# An antibody Fv against a Massilia DUF3717 protein

An arginine in a loop just beyond a helical patch marks this site on the DUF3717 domain-containing protein from Massilia. Every statement about binding below rests on computed structures and outcomes, not on experiment.

Target: MLTVQELEAAINFWRHQAPARGNEYALSREVNVLARAYALMIFNRAASIDIDTLDASVRGLIESWRATNPHTD

Starting Fv: VH: QVQLLQGGAGLLKPSETLSLTCAVYGGLSSIQALSWIRQPPGKGLEWIGEISKDGTTKYNPSLESRISISVDTSKNQVFLRVRFVTAADTAVYFCSGLPPITSGDSDFDIWGQGTMVTVSS VL: DIVMTQSPLSLPVTPGEPASISCRSSQSLLDSFGNNFLVWYLQKPGQAPHLLIYLNSNLASGVPGRFSGSGSGTDFTLKISRVEVEDVGVYYCMQVLQFPLTFGQGTKLEIK

Predicted starting complex, target first:
């Protein structure tokens, strides 16, 4: 499960990293997919989503973000 | 299939309390939030409030002092109360539900049939 | 409160012709990621409203492809490329950016 707060943090992390990591345009596309998922969560009042429902490239951004930014709550 | 069925009294006198129900066929877990929207005869739509799955309520400030939205999870019902009604509260009242997100393709809402509420003069 | 203003309020159309409905908001409906928090509803005669378009440009499930939404920020347009008789009813835009959620006044589309 991915919370709306985690998704917002992941989007902000990747959009600040994108210029430094290869094809900026391609990474912008995947970050935009995350941004649309965020808006959909807000529209639907969803507090979390199952990341297994995301396509593999988008899910990979979330998994890489978690590996780089672990949380102990 | 998720379905919303509305109930409650439709004819009131001024100062009475409007009480409406919205029964969620398929269970409350089938929706993320439930909203109440009203439409005076021949007029447009007004969002009046909502309750989220976690119990959080949001109300239109124009009605906030008179309105409450609550849920009975054992009966899968959401309730609307509007206190101290006047003729200005005469409207069709709708409940509307937002379904769970599934990979971004959950893109349709569900509406009850509407309940006509008339406040006599 | 965000005020939503539609034009025209009445739109007589001949079947097969295009139709266009404008919706303007008193403040931007963009979030920090570039999403527009606008939806469009259709209320057919005698029915509850149903969702046509969410987040400005996404067609709801079962909505015919002749419907489209465009615009950004404060100016939005719903287009019907070829009006069908079944499209009659009142069209509402609604902002879903901030509470209280607010509707436009409605645009009555009717066959002339």

Numbering is sequential along each chain, and residues without a heavy-chain or light-chain label belong to the target. Initially, heavy-chain Glu50 formed a salt bridge with Arg45, while light-chain residues covered the helical surface. Each round was compared with the best design so far, the reference.

## Round 1

Following heavy-chain S52Q/light-chain F99Y, the target was predicted to be bound better than by the starting reference. Heavy-chain Gln52 (CDR-H2) reached Arg45, where serine had made no steady contact. Light-chain Tyr99 (CDR-L3) hydrogen-bonded to the same arginine, which phenylalanine had only grazed. Neither could be credited alone, and both were carried forward.

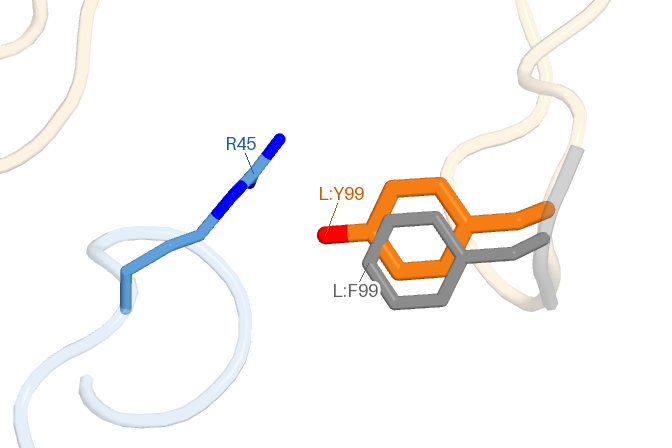
Light-chain F99Y beside Arg45, with the old side chain gray, the new one orange and target residues blue. Dashes in these pictures mark polar contacts in a single prediction; some don't hold up in repeat predictions, and the text doesn't count them.

## Round 2

Heavy-chain Q32N held the advantage over the reference in predicted binding. Glutamine at this CDR-H1 position had merely rested against Asn44. Asparagine hydrogen-bonded to both its backbone and side chain and also contacted Arg45, suggesting that the shorter amide sat at a better distance. The mutation was kept.

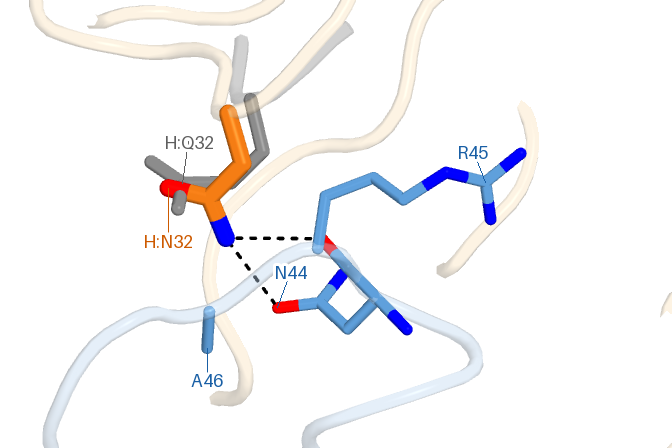
Heavy-chain Q32N with Asn44, Arg45 and Ala46.

## Round 3

The heavy-chain F108I/light-chain F33N variant was a far weaker predicted binder than the reference and could not be placed reliably. Light-chain Phe33 (CDR-L1) had nestled among Glu8, Ile11, Asn12, Arg15, Ala35 and Tyr38, whereas heavy-chain Phe108 (CDR-H3) had no steady contact. Losing the well-packed ring was the likelier cause, although it was not isolated.

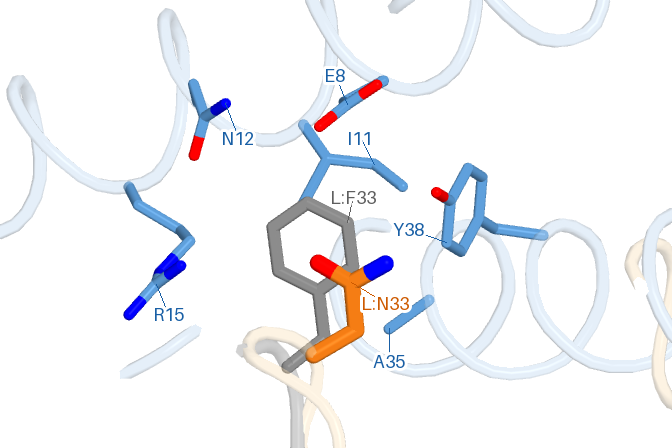
Light-chain F33N overlaid on the earlier pose, among Glu8, Ile11, Asn12, Arg15, Ala35 and Tyr38.

## Round 4

For predicted binding, heavy-chain N32I/E50W was very harmful, and no dependable pose emerged. Isoleucine could not reproduce the side-chain hydrogen bonds to Asn44, and bulky, uncharged tryptophan could not replace the CDR-H2 salt bridge to Arg45. Either loss may have sufficed.

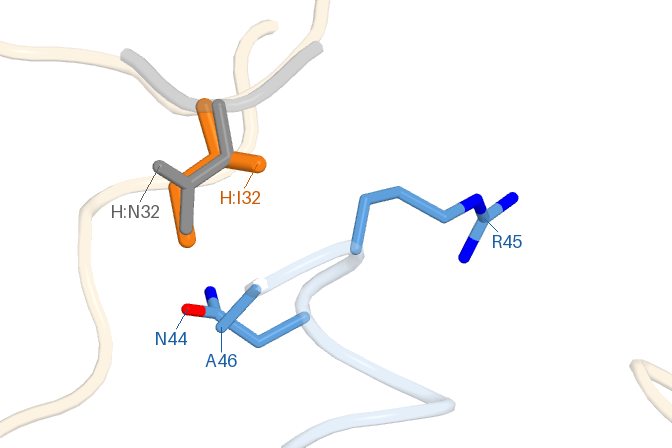
Heavy-chain N32I overlaid on the earlier pose, with Asn44, Arg45 and Ala46.

## Round 5

By the model's reckoning, heavy-chain N32Q/light-chain L30V gave a weaker binder than the reference. The restored glutamine touched Asn44 without hydrogen-bonding to it, and light-chain position 30 (CDR-L1) had no steady contact in either form. Mirroring round 2, this pointed to the loss of asparagine.

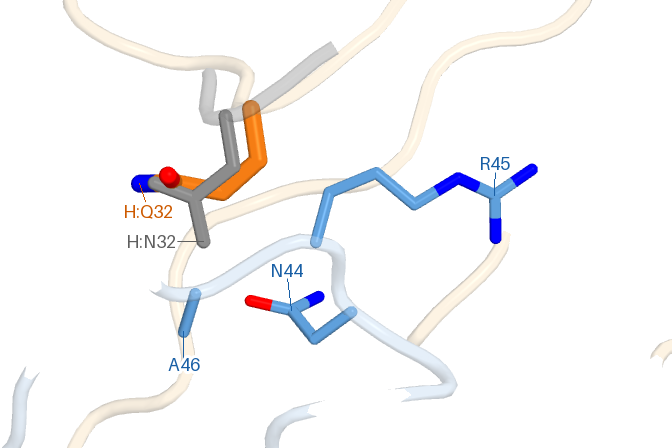
Heavy-chain N32Q with Asn44, Arg45 and Ala46.

## Round 6

With heavy-chain N32Q/A33S, the reference was expected to remain much the better binder. Heavy-chain Gln32 again lacked the bonds to Asn44. Heavy-chain Ser33 kept alanine's contact with Arg45 and bonded to the Asn44 backbone, but heavy-chain Pro99 and Ile101 lost their backbone hydrogen bonds to Asn44. The new hydroxyl apparently could not compensate for the disrupted network.

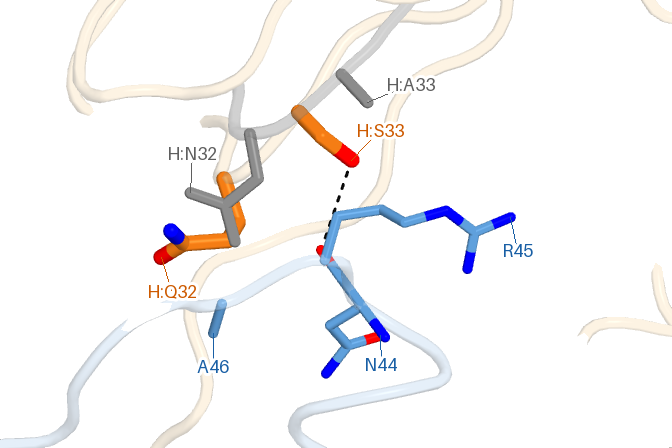
Heavy-chain N32Q/A33S with Asn44, Arg45 and Ala46.

## Round 7

After heavy-chain P99L/light-chain Y99F, modelled binding was better than the reference's. Heavy-chain Leu99 (CDR-H3) retained proline's backbone hydrogen bond to Asn44, while the light-chain reversion gave up its bond to Arg45, and heavy-chain Leu98 also left that arginine. These contacts did not explain the gain, though removing proline may have relaxed the loop. Both mutations were adopted.

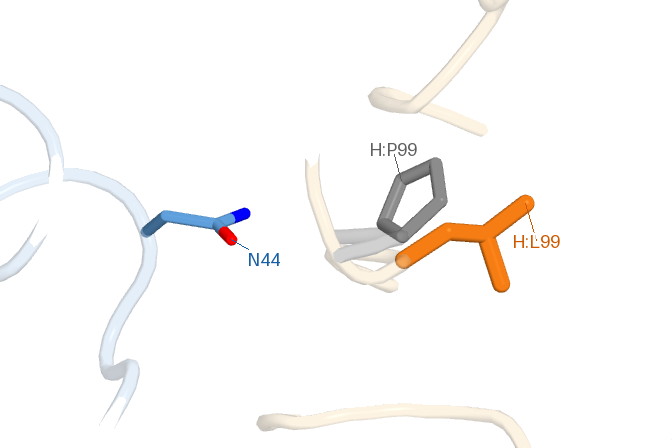
Heavy-chain P99L beside Asn44.

## Round 8

Light-chain Y54S ceded the advantage in predicted binding to the reference. This framework tyrosine had covered Leu40 and Phe43. Serine reached only Phe43, and neighboring light-chain Leu55 lost contact with that ring. A small polar side chain probably left the hydrophobic patch poorly covered.

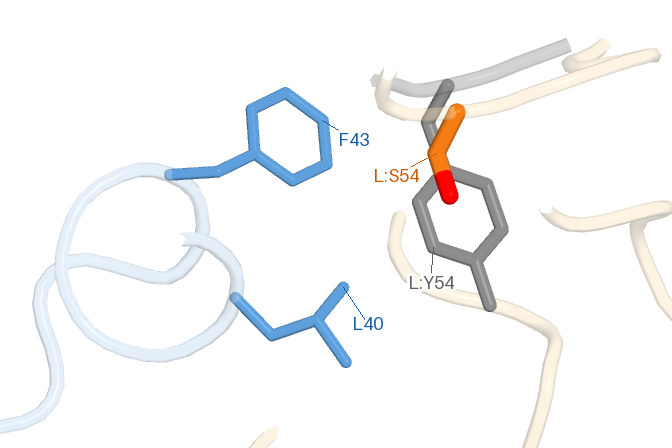
Light-chain Y54S with Leu40 and Phe43.

## Round 9

The heavy-chain D105N variant was essentially no different from the reference in computed binding. Neither side chain at this CDR-H3 position made steady target contact, so the charge seemed unimportant. The reference stood.

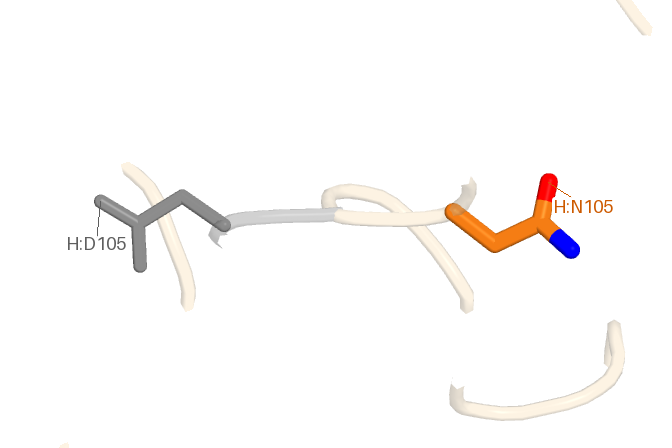
Heavy-chain D105N, with the old binder overlaid on the new pose and no target residue near enough to draw.

## Round 10

For modelled binding, heavy-chain L98Q/D105N was largely inconsequential. In CDR-H3, heavy-chain Gln98 replaced leucine's packing against Asn44 with a hydrogen bond, while heavy-chain Asn105 still lacked steady contact. Heavy-chain Gln52 also regained contact with Arg45. Given round 9, the exchange of packing for a polar bond appeared roughly even, and neither mutation was kept.

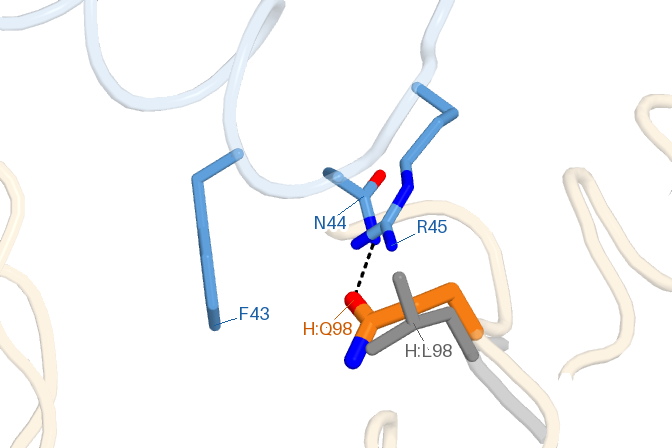
Heavy-chain L98Q with Phe43, Asn44 and Arg45.

## Round 11

The model rated heavy-chain L98Q/T102K about as good a binder as the reference. Heavy-chain Gln98 again bonded to Asn44, and the positive charge added in CDR-H3 found no steady target partner, as threonine had found none. The reference was retained.

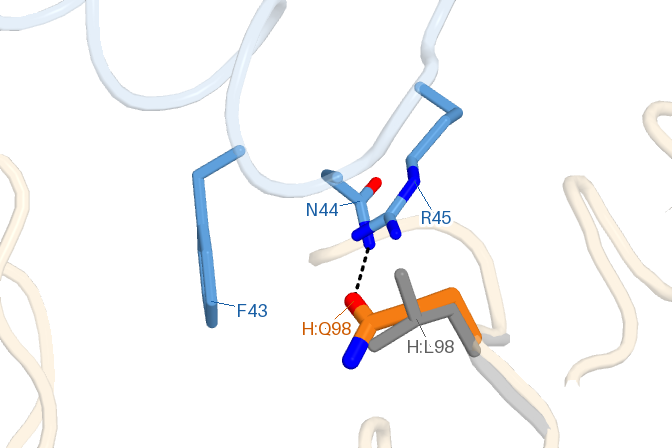
Heavy-chain L98Q near Phe43, Asn44 and Arg45.

## Round 12

With heavy-chain N32Y/light-chain D31E, the reference remained by far the better predicted binder. Tyrosine lay against Asn44 and Ala46 without asparagine's hydrogen bonds, and heavy-chain Leu98 shifted from Asn44 to Arg45. Light-chain position 31 (CDR-L1) only brushed the target in either form, making the bulky ring the likelier cause.

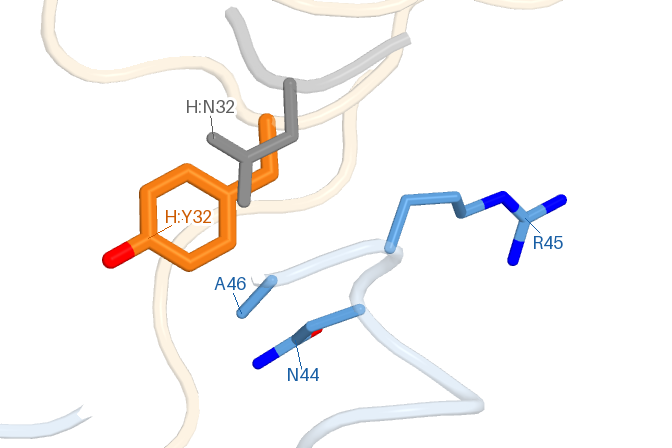
Heavy-chain N32Y with Asn44, Arg45 and Ala46.

## Round 13

Following heavy-chain K58N, the target was predicted to be bound about as well as by the reference. This CDR-H2 position made no steady contact with or without its charge, and the mutation was not kept.

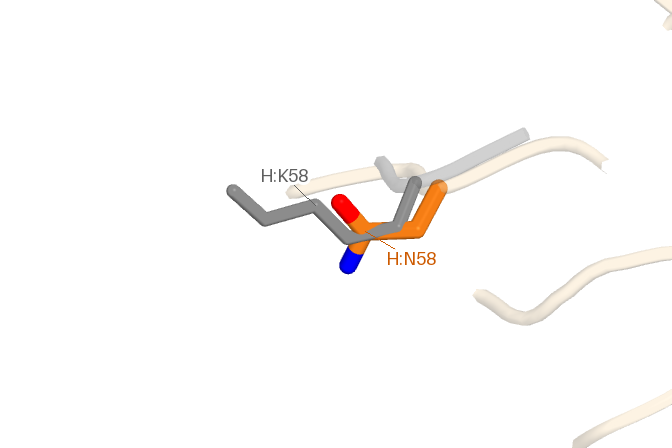
Heavy-chain K58N, with no target residue near enough to draw.

## Round 14

Heavy-chain I31L/L98Q roughly tied with the reference in predicted binding. The CDR-H1 swap between hydrophobic isomers involved no steady target contact, and the glutamine's hydrogen bond to Asn44 again brought no evident gain. The reference was unchanged.

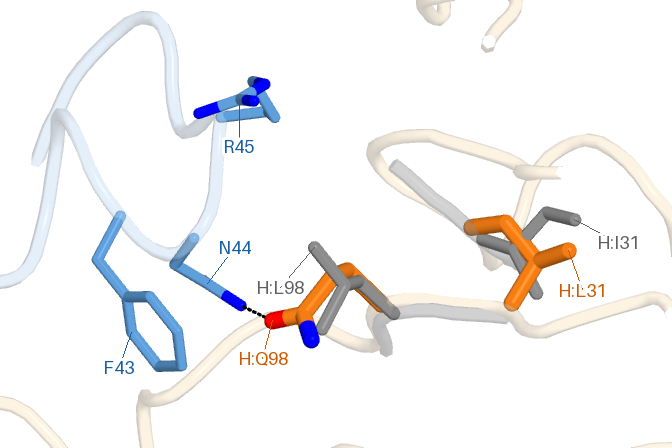
Heavy-chain I31L/L98Q with Phe43, Asn44 and Arg45.

## Round 15

The light-chain L55E/F99L variant was a far weaker modelled binder than the reference. Light-chain Leu55 (CDR-L2) had packed against Ala39, Leu40 and Phe43. Glutamate kept Ala39 and bonded to the Leu40 backbone but lost Phe43, while the CDR-L3 mutation removed a faint contact with Arg45. Placing a charge against hydrophobic surface was the more plausible cause, though it was not tested alone.

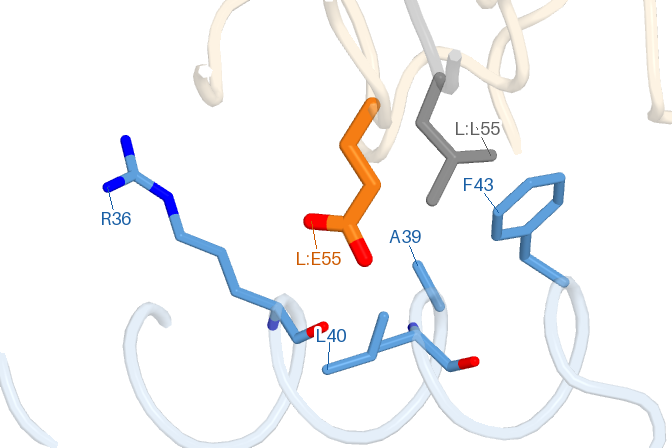
Light-chain L55E with Arg36, Ala39, Leu40 and Phe43.

## What the target wants

The best design came from round 7 and differed from the start by heavy-chain Q32N/S52Q/P99L. It was predicted to bind far better than the starting Fv, with a moderately confident interface.

Final Fv: VH: QVQLLQGGAGLLKPSETLSLTCAVYGGLSSINALSWIRQPPGKGLEWIGEIQKDGTTKYNPSLESRISISVDTSKNQVFLRVRFVTAADTAVYFCSGLLPITSGDSDFDIWGQGTMVTVSS VL: DIVMTQSPLSLPVTPGEPASISCRSSQSLLDSFGNNFLVWYLQKPGQAPHLLIYLNSNLASGVPGRFSGSGSGTDFTLKISRVEVEDVGVYYCMQVLQFPLTFGQGTKLEIK

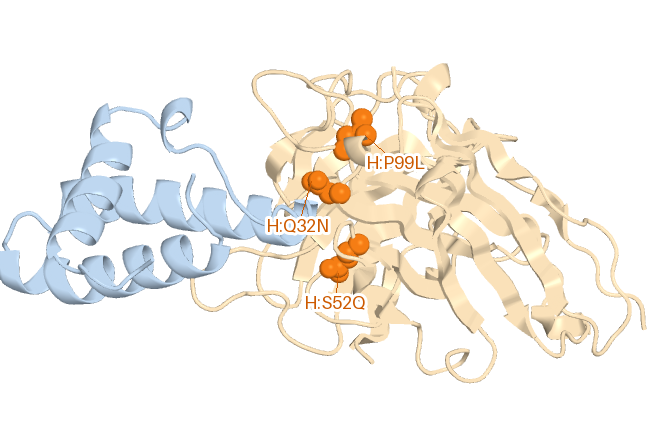
The final complex, with the target pale blue, the binder pale orange and side chains that differ from the start as orange spheres.

Around Asn44 and Arg45, the predictions favored precisely placed polar groups: a short amide at heavy-chain position 32, backbone hydrogen bonds from CDR-H3, and the carboxylate of heavy-chain Glu50. Heavy-chain position 98 accepted leucine or glutamine.

On the helical surface they favored aromatic and aliphatic cover, with light-chain Phe33 between Ile11 and Tyr38, and light-chain Tyr54 and Leu55 over Leu40 and Phe43. Apart from Asn32 in the heavy chain and Tyr54 in the light chain, these side-chain preferences rested on paired mutations.

The predictions argued against longer or hydrophobic replacements for heavy-chain Asn32, giving up the salt bridge, and small polar or charged side chains in place of the hydrophobic cover. An added hydrogen bond did not by itself ensure a predicted gain, and charge changes away from the interface offered little.